# Designing a minibinder against a four helix bundle protein

The target is a four helix bundle protein from Weeksellaceae, possibly a single domain of a larger protein. The binding site is mostly helical, combining a largely hydrophobic surface with charged side chains that can form salt bridges.

Target sequence: MCHDAVCLMIELAKIPVYRVIFRLHIYIDRVVNAYPKKYYHTIGQRIIKTNLAVVETLYSIATSQGKPQQKHFKRMTRKIDQLKLYMRLSFECRLLKVKQMTCIFREITNIEKQLYLWQQSQKLC

The starting binder has 66 residues and two helices: MAKEIFLRILREATRKVRELTKEAKKAIEEGGGDDDEIDDRLMKLEFREADKIFMKTVAEAILEAL

This is the structural model for those sequences.
């Protein structure tokens, strides 16, 4: 049981989009942890939760197929859109600098492209 | 259950990368530069090391199960 979960994690880590999602997860976690206290406990907590939900939903995509998997792809789109909203709000509140915003959105665009292609490949097969 | 184990390992790997960047931050700051340059160096370190640390954390979990 423990070995099966660990083996799955090894296979998940080989998926290119997982690597982008994980490194972005770490970067966003560090950036948000540097927010001033009042923002950390409000928008920051929402970001942290959404950031984790993105990785969690990727796990669900990778461990499912068929109609359930397509539902997880849709959920992932919603979570990423939510994350984008919070990052834009953070930027408007001057919690993010231009370079941080640029890096985060470049990574998100990369993720969205890879997820779209993965989803299409699952529909055609 | 497998999902809970995945999330535990994810959190542990995230903590380890955060500890690595904390330790490196002092040396990076001593190298000079403004806050933007320091953040860029930390980000590049995180991007370079994240995959290695995740796989190391998975390997450690396997060894503990033995």
């Amino acid at each position: 049981m423990c070995h099966d979960a660990v083996c799955l994690m090894i296979e998940l880590a080989k998926i290119p989009v997982y690597r982008v999602i994980f490194r972005l997860h770490i970067y966003i976690d560090r950036v948000v942890n540097a927010y001033p206290k009042k923002y950390y406990h409000t928008i920051g907590q929402r970001i942290i939760k959404t950031n984790l939900a993105v990785v969690e939903t990727l796990y669900s995509i990778a461990t499912s197929q068929g109609k359930p998997q397509q539902k997880h792809f849709k959920r992932m789109t919603r979570k990423i859109d939510q994350l984008k909203l919070y990052m834009r709000l953070s930027f408007e509140c001057r919690l993010l600098k231009v370079k941080q915003m640029t890096c985060i959105f470049r990574e998100i665009t990369n993720i969205e492209k890879q997820l779209y292609l993965w989803q299409q490949s699952q529909k055609l097969c | 259950m497998a999902k809970e184990i995945f999330l535990r390992i994810l959190r542990e790997a995230t903590r380890k990368v955060r500890e690595l960047t904390k330790e490196a931050k002092k040396a990076i700051e001593e190298g000079g530069g403004d806050d933007d340059e320091i953040d860029d160096r930390l980000m590049k370190l995180e991007f370079r090391e994240a995959d290695k640390i995740f796989m190391k954390t998975v390997a450690e979990a396997i060894l503990e199960a033995l």

Every structure and every effect on binding described here is a computed prediction, not a measurement. Each trial changes the baseline, the best design so far, and is compared with it.

## Trial 1: F54H

F54H, in the binder's second helix, comes out ahead in the prediction. The phenylalanine lies against target A13, Y18 and F22. Histidine gives up A13, stays against both aromatic rings and hydrogen bonds to Y18. A ring that can both pack and hydrogen bond probably suits this tyrosine neighbor. H54 enters the baseline.

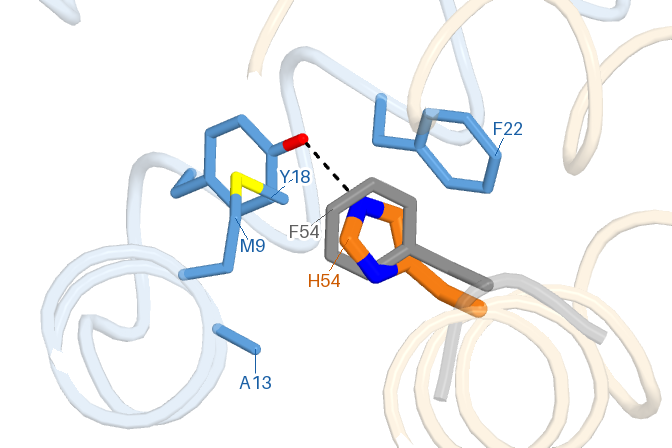
F54H is shown with the old side chain in gray, the new one in orange, and target M9, A13, Y18 and F22 in blue. The close-ups each come from a single predicted structure, whose polar contacts are dashed; the text counts only contacts that most of the models share.

## Trial 2: I5F

With I5F, in the first helix, predicted affinity increases. The isoleucine touches target C2 and A5, whereas phenylalanine spreads across M1, A5, V6 and M9. The broader ring likely covers this nonpolar patch better, although binder V58 loses touch with target I10. F5 is kept.

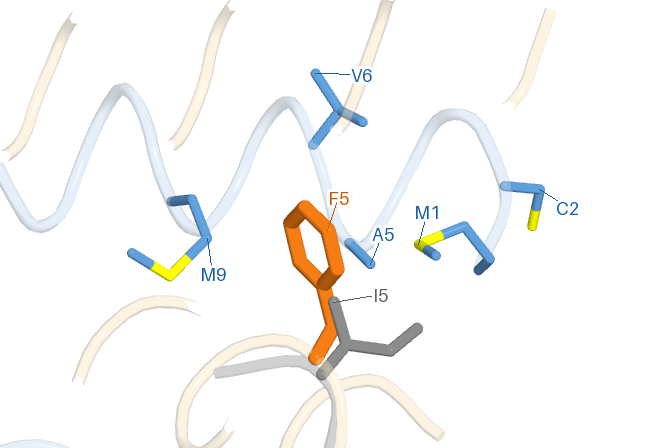
I5F is shown beside target M1, C2, A5, V6 and M9.

## Trial 3: D39E

D39E is predicted to weaken binding greatly. Like the aspartate, the glutamate hydrogen bonds to target Y27 and forms a salt bridge with R30, and it also reaches Q100. Elsewhere, contacts shift, and the salt bridge from binder D36 to target K97 disappears. The longer side chain may disturb the fit, but its own contacts do not explain the loss. D39 stays.

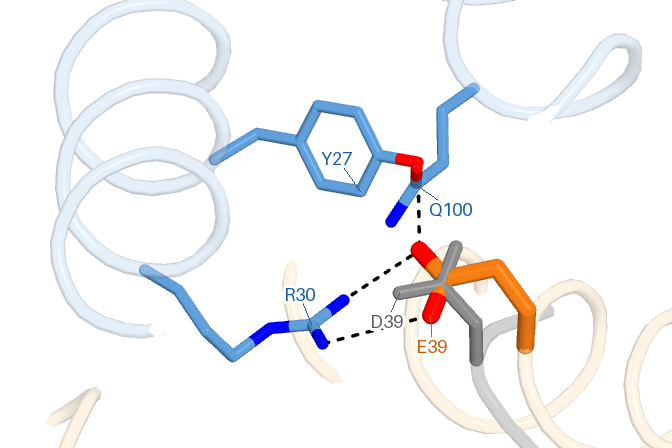
D39E is shown with target Y27, R30 and Q100.

## Trial 4: D35E, M43Q and D51M

The modelled interaction gets stronger when D35E, M43Q and D51M are made together. Binder E35 preserves the salt bridge to target K97, and binder Q43 still rests on target Y27 and C103. Binder position 51 trades its salt bridge with target R19 for methionine packing against A13, Y18, R19 and F22. Filling that largely nonpolar spot is a plausible source of the gain, but no change is tested alone. All three carry forward.

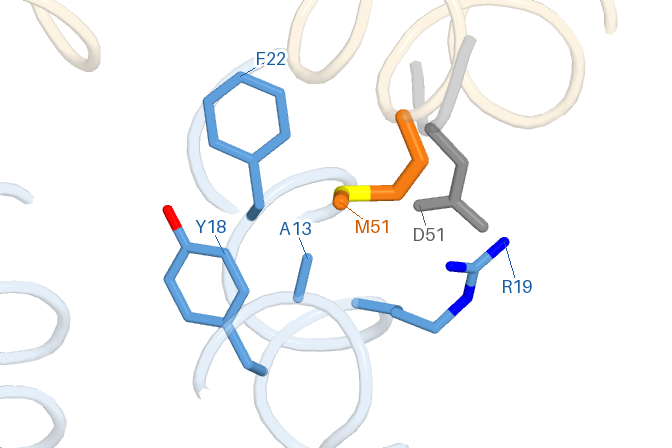
D51M is shown among target A13, Y18, R19 and F22.

## Trial 5: F6L

Predicted affinity decreases sharply with F6L. In the baseline, this first-helix phenylalanine nestles among target M9, L12, Y18, V55 and Y59. With leucine, the binder cannot be placed reliably. Leucine is hydrophobic too, so the ring's size and flat shape seem to matter. F6 remains.

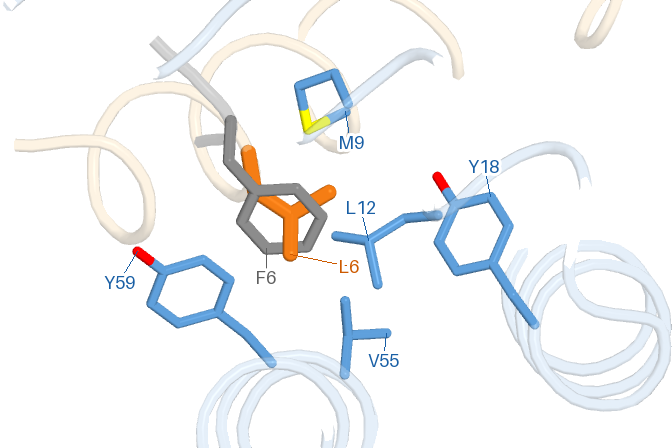
F6L is shown with target M9, L12, Y18, V55 and Y59.

## Trial 6: T14L, T21S and D39E

The combination of T14L, T21S and D39E comes out far behind in the prediction. Beforehand, binder T14 touches target I26, binder T21 grazes target R30, and binder D39 engages target Y27, R30 and Q100. The variant has no dependable bound arrangement, so its contacts cannot single out a cause. The baseline stands.

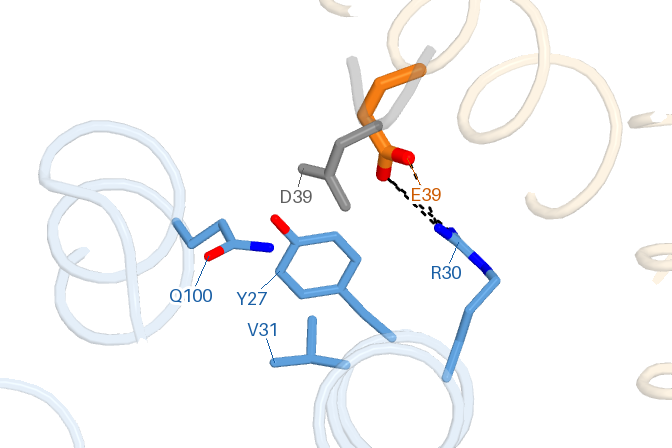
D39E is shown near target Y27, R30, V31 and Q100.

## Trial 7: V17M and I38T

Together, V17M and I38T are predicted to strengthen binding. Binder position 17 meets target I26 before and after, while position 38 has no consistent target contact in either form. Binder L10 gains target L52, and binder F5 loses target M1. Flexible methionine may settle better against I26, but the contacts say little about the gain or which change produces it. Both join the baseline.

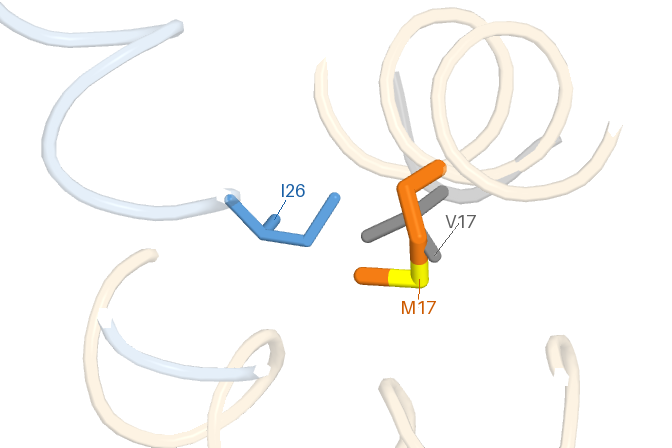
V17M is shown next to target I26.

## Trial 8: A2N

A2N makes the modelled interaction much weaker. Alanine, at the start of the first helix, sits against target A5, while asparagine only brushes target D4 and Y59. A larger, polar side chain may fit poorly in this close nonpolar contact. A2 is retained.

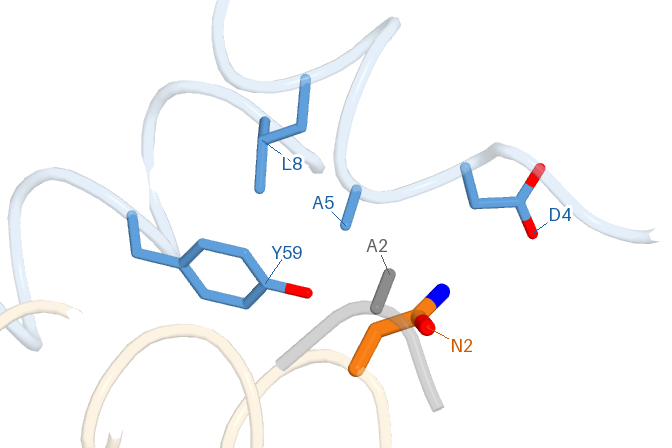
A2N is shown with target D4, A5, L8 and Y59.

## Trial 9: A2N, D39E and D40E

Combining A2N, D39E and D40E decreases predicted affinity. This time binder N2 does touch target A5, so asparagine is not simply excluded from that spot. Binder E39 keeps the aspartate's partners, and position 40 has no lasting target contact either way. These contacts leave the decline unexplained, and none of the changes is kept.

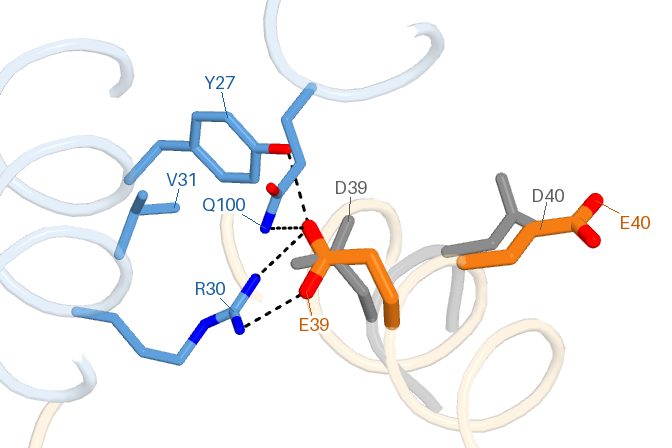
D39E and D40E are shown with target Y27, R30, V31 and Q100.

## Trial 10: T14L

On its own, T14L comes out behind in the prediction. Threonine touches target I26, and leucine reaches both I26 and D29. Added contact need not help: a bulky nonpolar group beside an aspartate may crowd it or shield its charge from water. The baseline keeps T14.

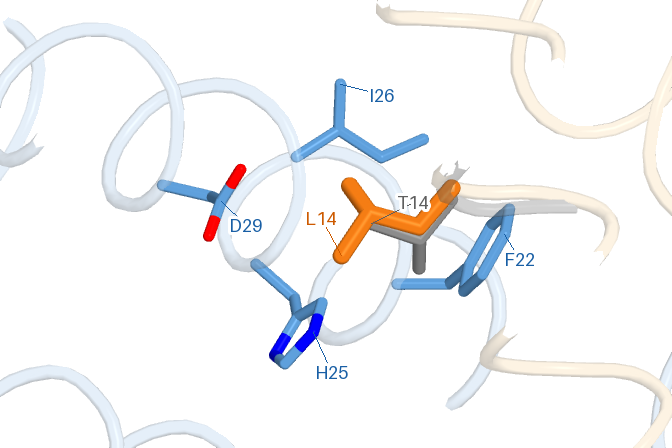
T14L is shown beside target F22, H25, I26 and D29.

## Trial 11: T21S and D39E

T21S with D39E leaves predicted affinity about the same. Serine, like threonine, only skims target R30, and glutamate preserves the contacts with target Y27, R30 and Q100. Glutamate can therefore be tolerated at binder position 39, and its cost in trial 3 seems to depend on the surrounding sequence. With no gain, the baseline is unchanged.

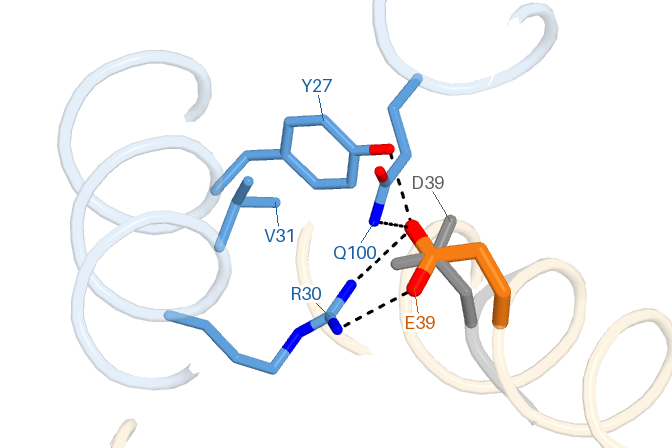
D39E is shown alongside target Y27, R30, V31 and Q100.

## Trial 12: T14L, A27E and E35D

The modelled interaction gets far weaker with T14L, A27E and E35D. In the baseline, binder T14 meets target I26, binder A27 has no regular target contact, and binder E35 pairs with target K97. The variant's position on the target is uncertain. T14L may contribute, given trial 10, but the rest of the drop cannot be assigned. All three are discarded.

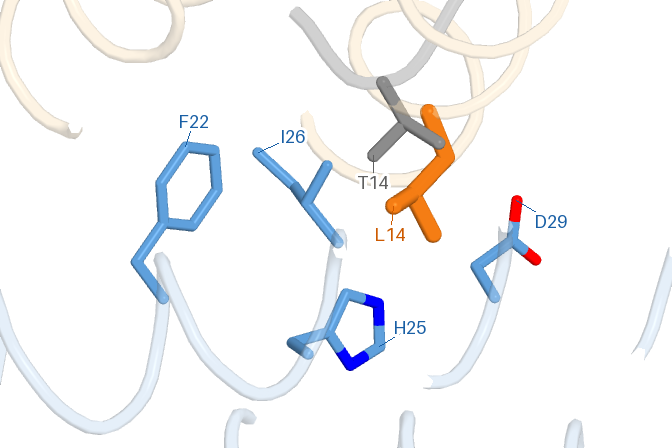
T14L is shown near target F22, H25, I26 and D29.

## Trial 13: I9S

I9S is predicted to weaken binding substantially. The first-helix isoleucine leans on target M9, whereas the small, polar serine makes no stable contact. Binder F5, one turn away, also loses target V6 and M9. This suggests that I9 both covers the methionine and supports its neighbor's packing. I9 stays.

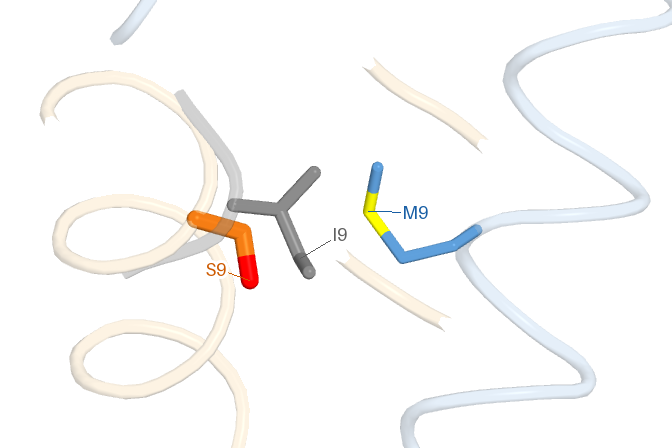
I9S is shown with target M9.

## Trial 14: L42F

With L42F, predicted affinity decreases steeply. The second-helix leucine lies against target R30, the arginine that pairs with binder D39 and E46. Phenylalanine yields no trustworthy model of the complex. Its rigid ring may be too bulky beside those salt bridges. L42 is retained.

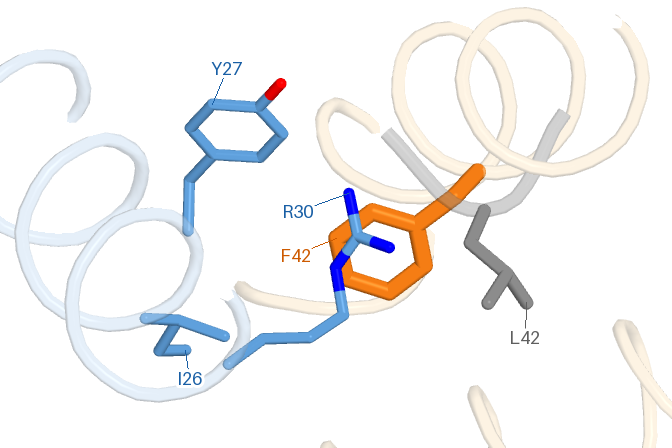
L42F is shown with target I26, Y27 and R30.

## Trial 15: E35D and E46R

E35D paired with E46R comes out far behind in the prediction. In the baseline, binder E35 pairs with target K97, and binder E46 rests on target I26 and Y27 while forming a salt bridge with R30. The variant cannot be positioned with confidence. Placing arginine opposite R30 probably turns attraction into repulsion, though E35D may also contribute. Neither is kept.

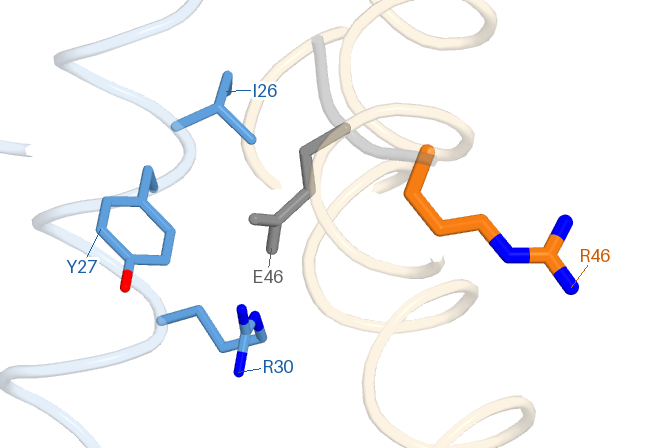
E46R is shown with target I26, Y27 and R30, with the variant laid onto the earlier design's pose.

## Trial 16: L10F and R18Q

Making L10F and R18Q together leaves the modelled interaction much weaker. Binder L10 fits among target F22, L52 and V55; phenylalanine loses L52 and picks up Y18 and H25. Binder R18's salt bridge to target D29 becomes a hydrogen bond from glutamine, and binder M51 loses target A13. Crowding, lost charge pairing or both could be responsible. The baseline stands.

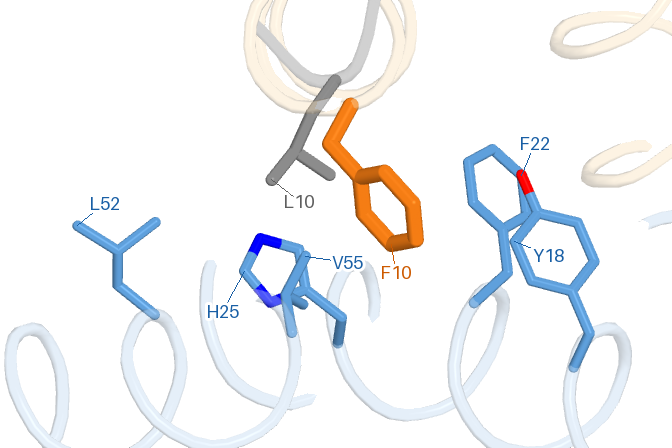
L10F is shown among target Y18, F22, H25, L52 and V55.

## The final design

The best design comes from trial 7 and carries I5F, V17M, D35E, I38T, M43Q, D51M and F54H. It comes out far ahead of the starting binder in the prediction, with a confidently modelled interface.

Final sequence: MAKEFFLRILREATRKMRELTKEAKKAIEEGGGDEDETDDRLQKLEFREAMKIHMKTVAEAILEAL

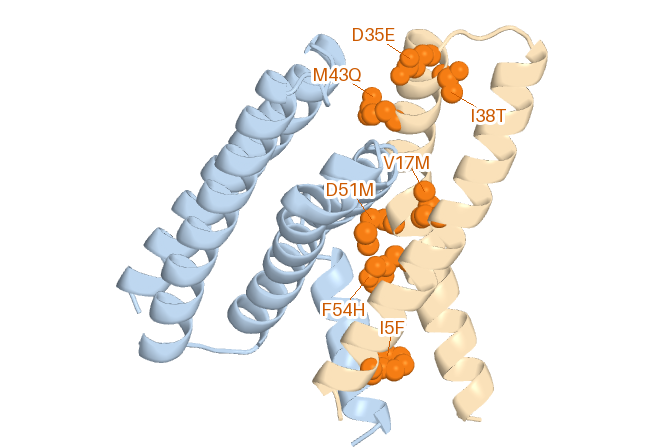
The whole final complex is shown with the target in pale blue, the binder in pale orange, and side chains that differ from the start as orange spheres.

## What this target wants from a binder

The predictions favor a hydrophobic cluster around target M9, with phenylalanines at binder positions 5 and 6, isoleucine at 9 and a small alanine at 2. Beside target Y18 and F22, they favor a hydrogen-bonding histidine at binder position 54. Binder L10 and M51 also pack against target F22, and binder M17 against target I26, though these were tested only alongside other changes.

The favored design also matches the target's charges. Binder D39 and E46 face target R30, binder E35 and D36 face target K97, and binder R18 faces target D29. Glutamate at binder position 39 shows no predicted advantage over aspartate.

The predictions argue against shrinking binder F6, making positions 2 or 9 polar, or adding bulk with leucine at 14 or phenylalanine at 42. Less certainly, they discourage a positive charge at binder position 46 and the pairing of a larger residue at 10 with a neutral one at 18.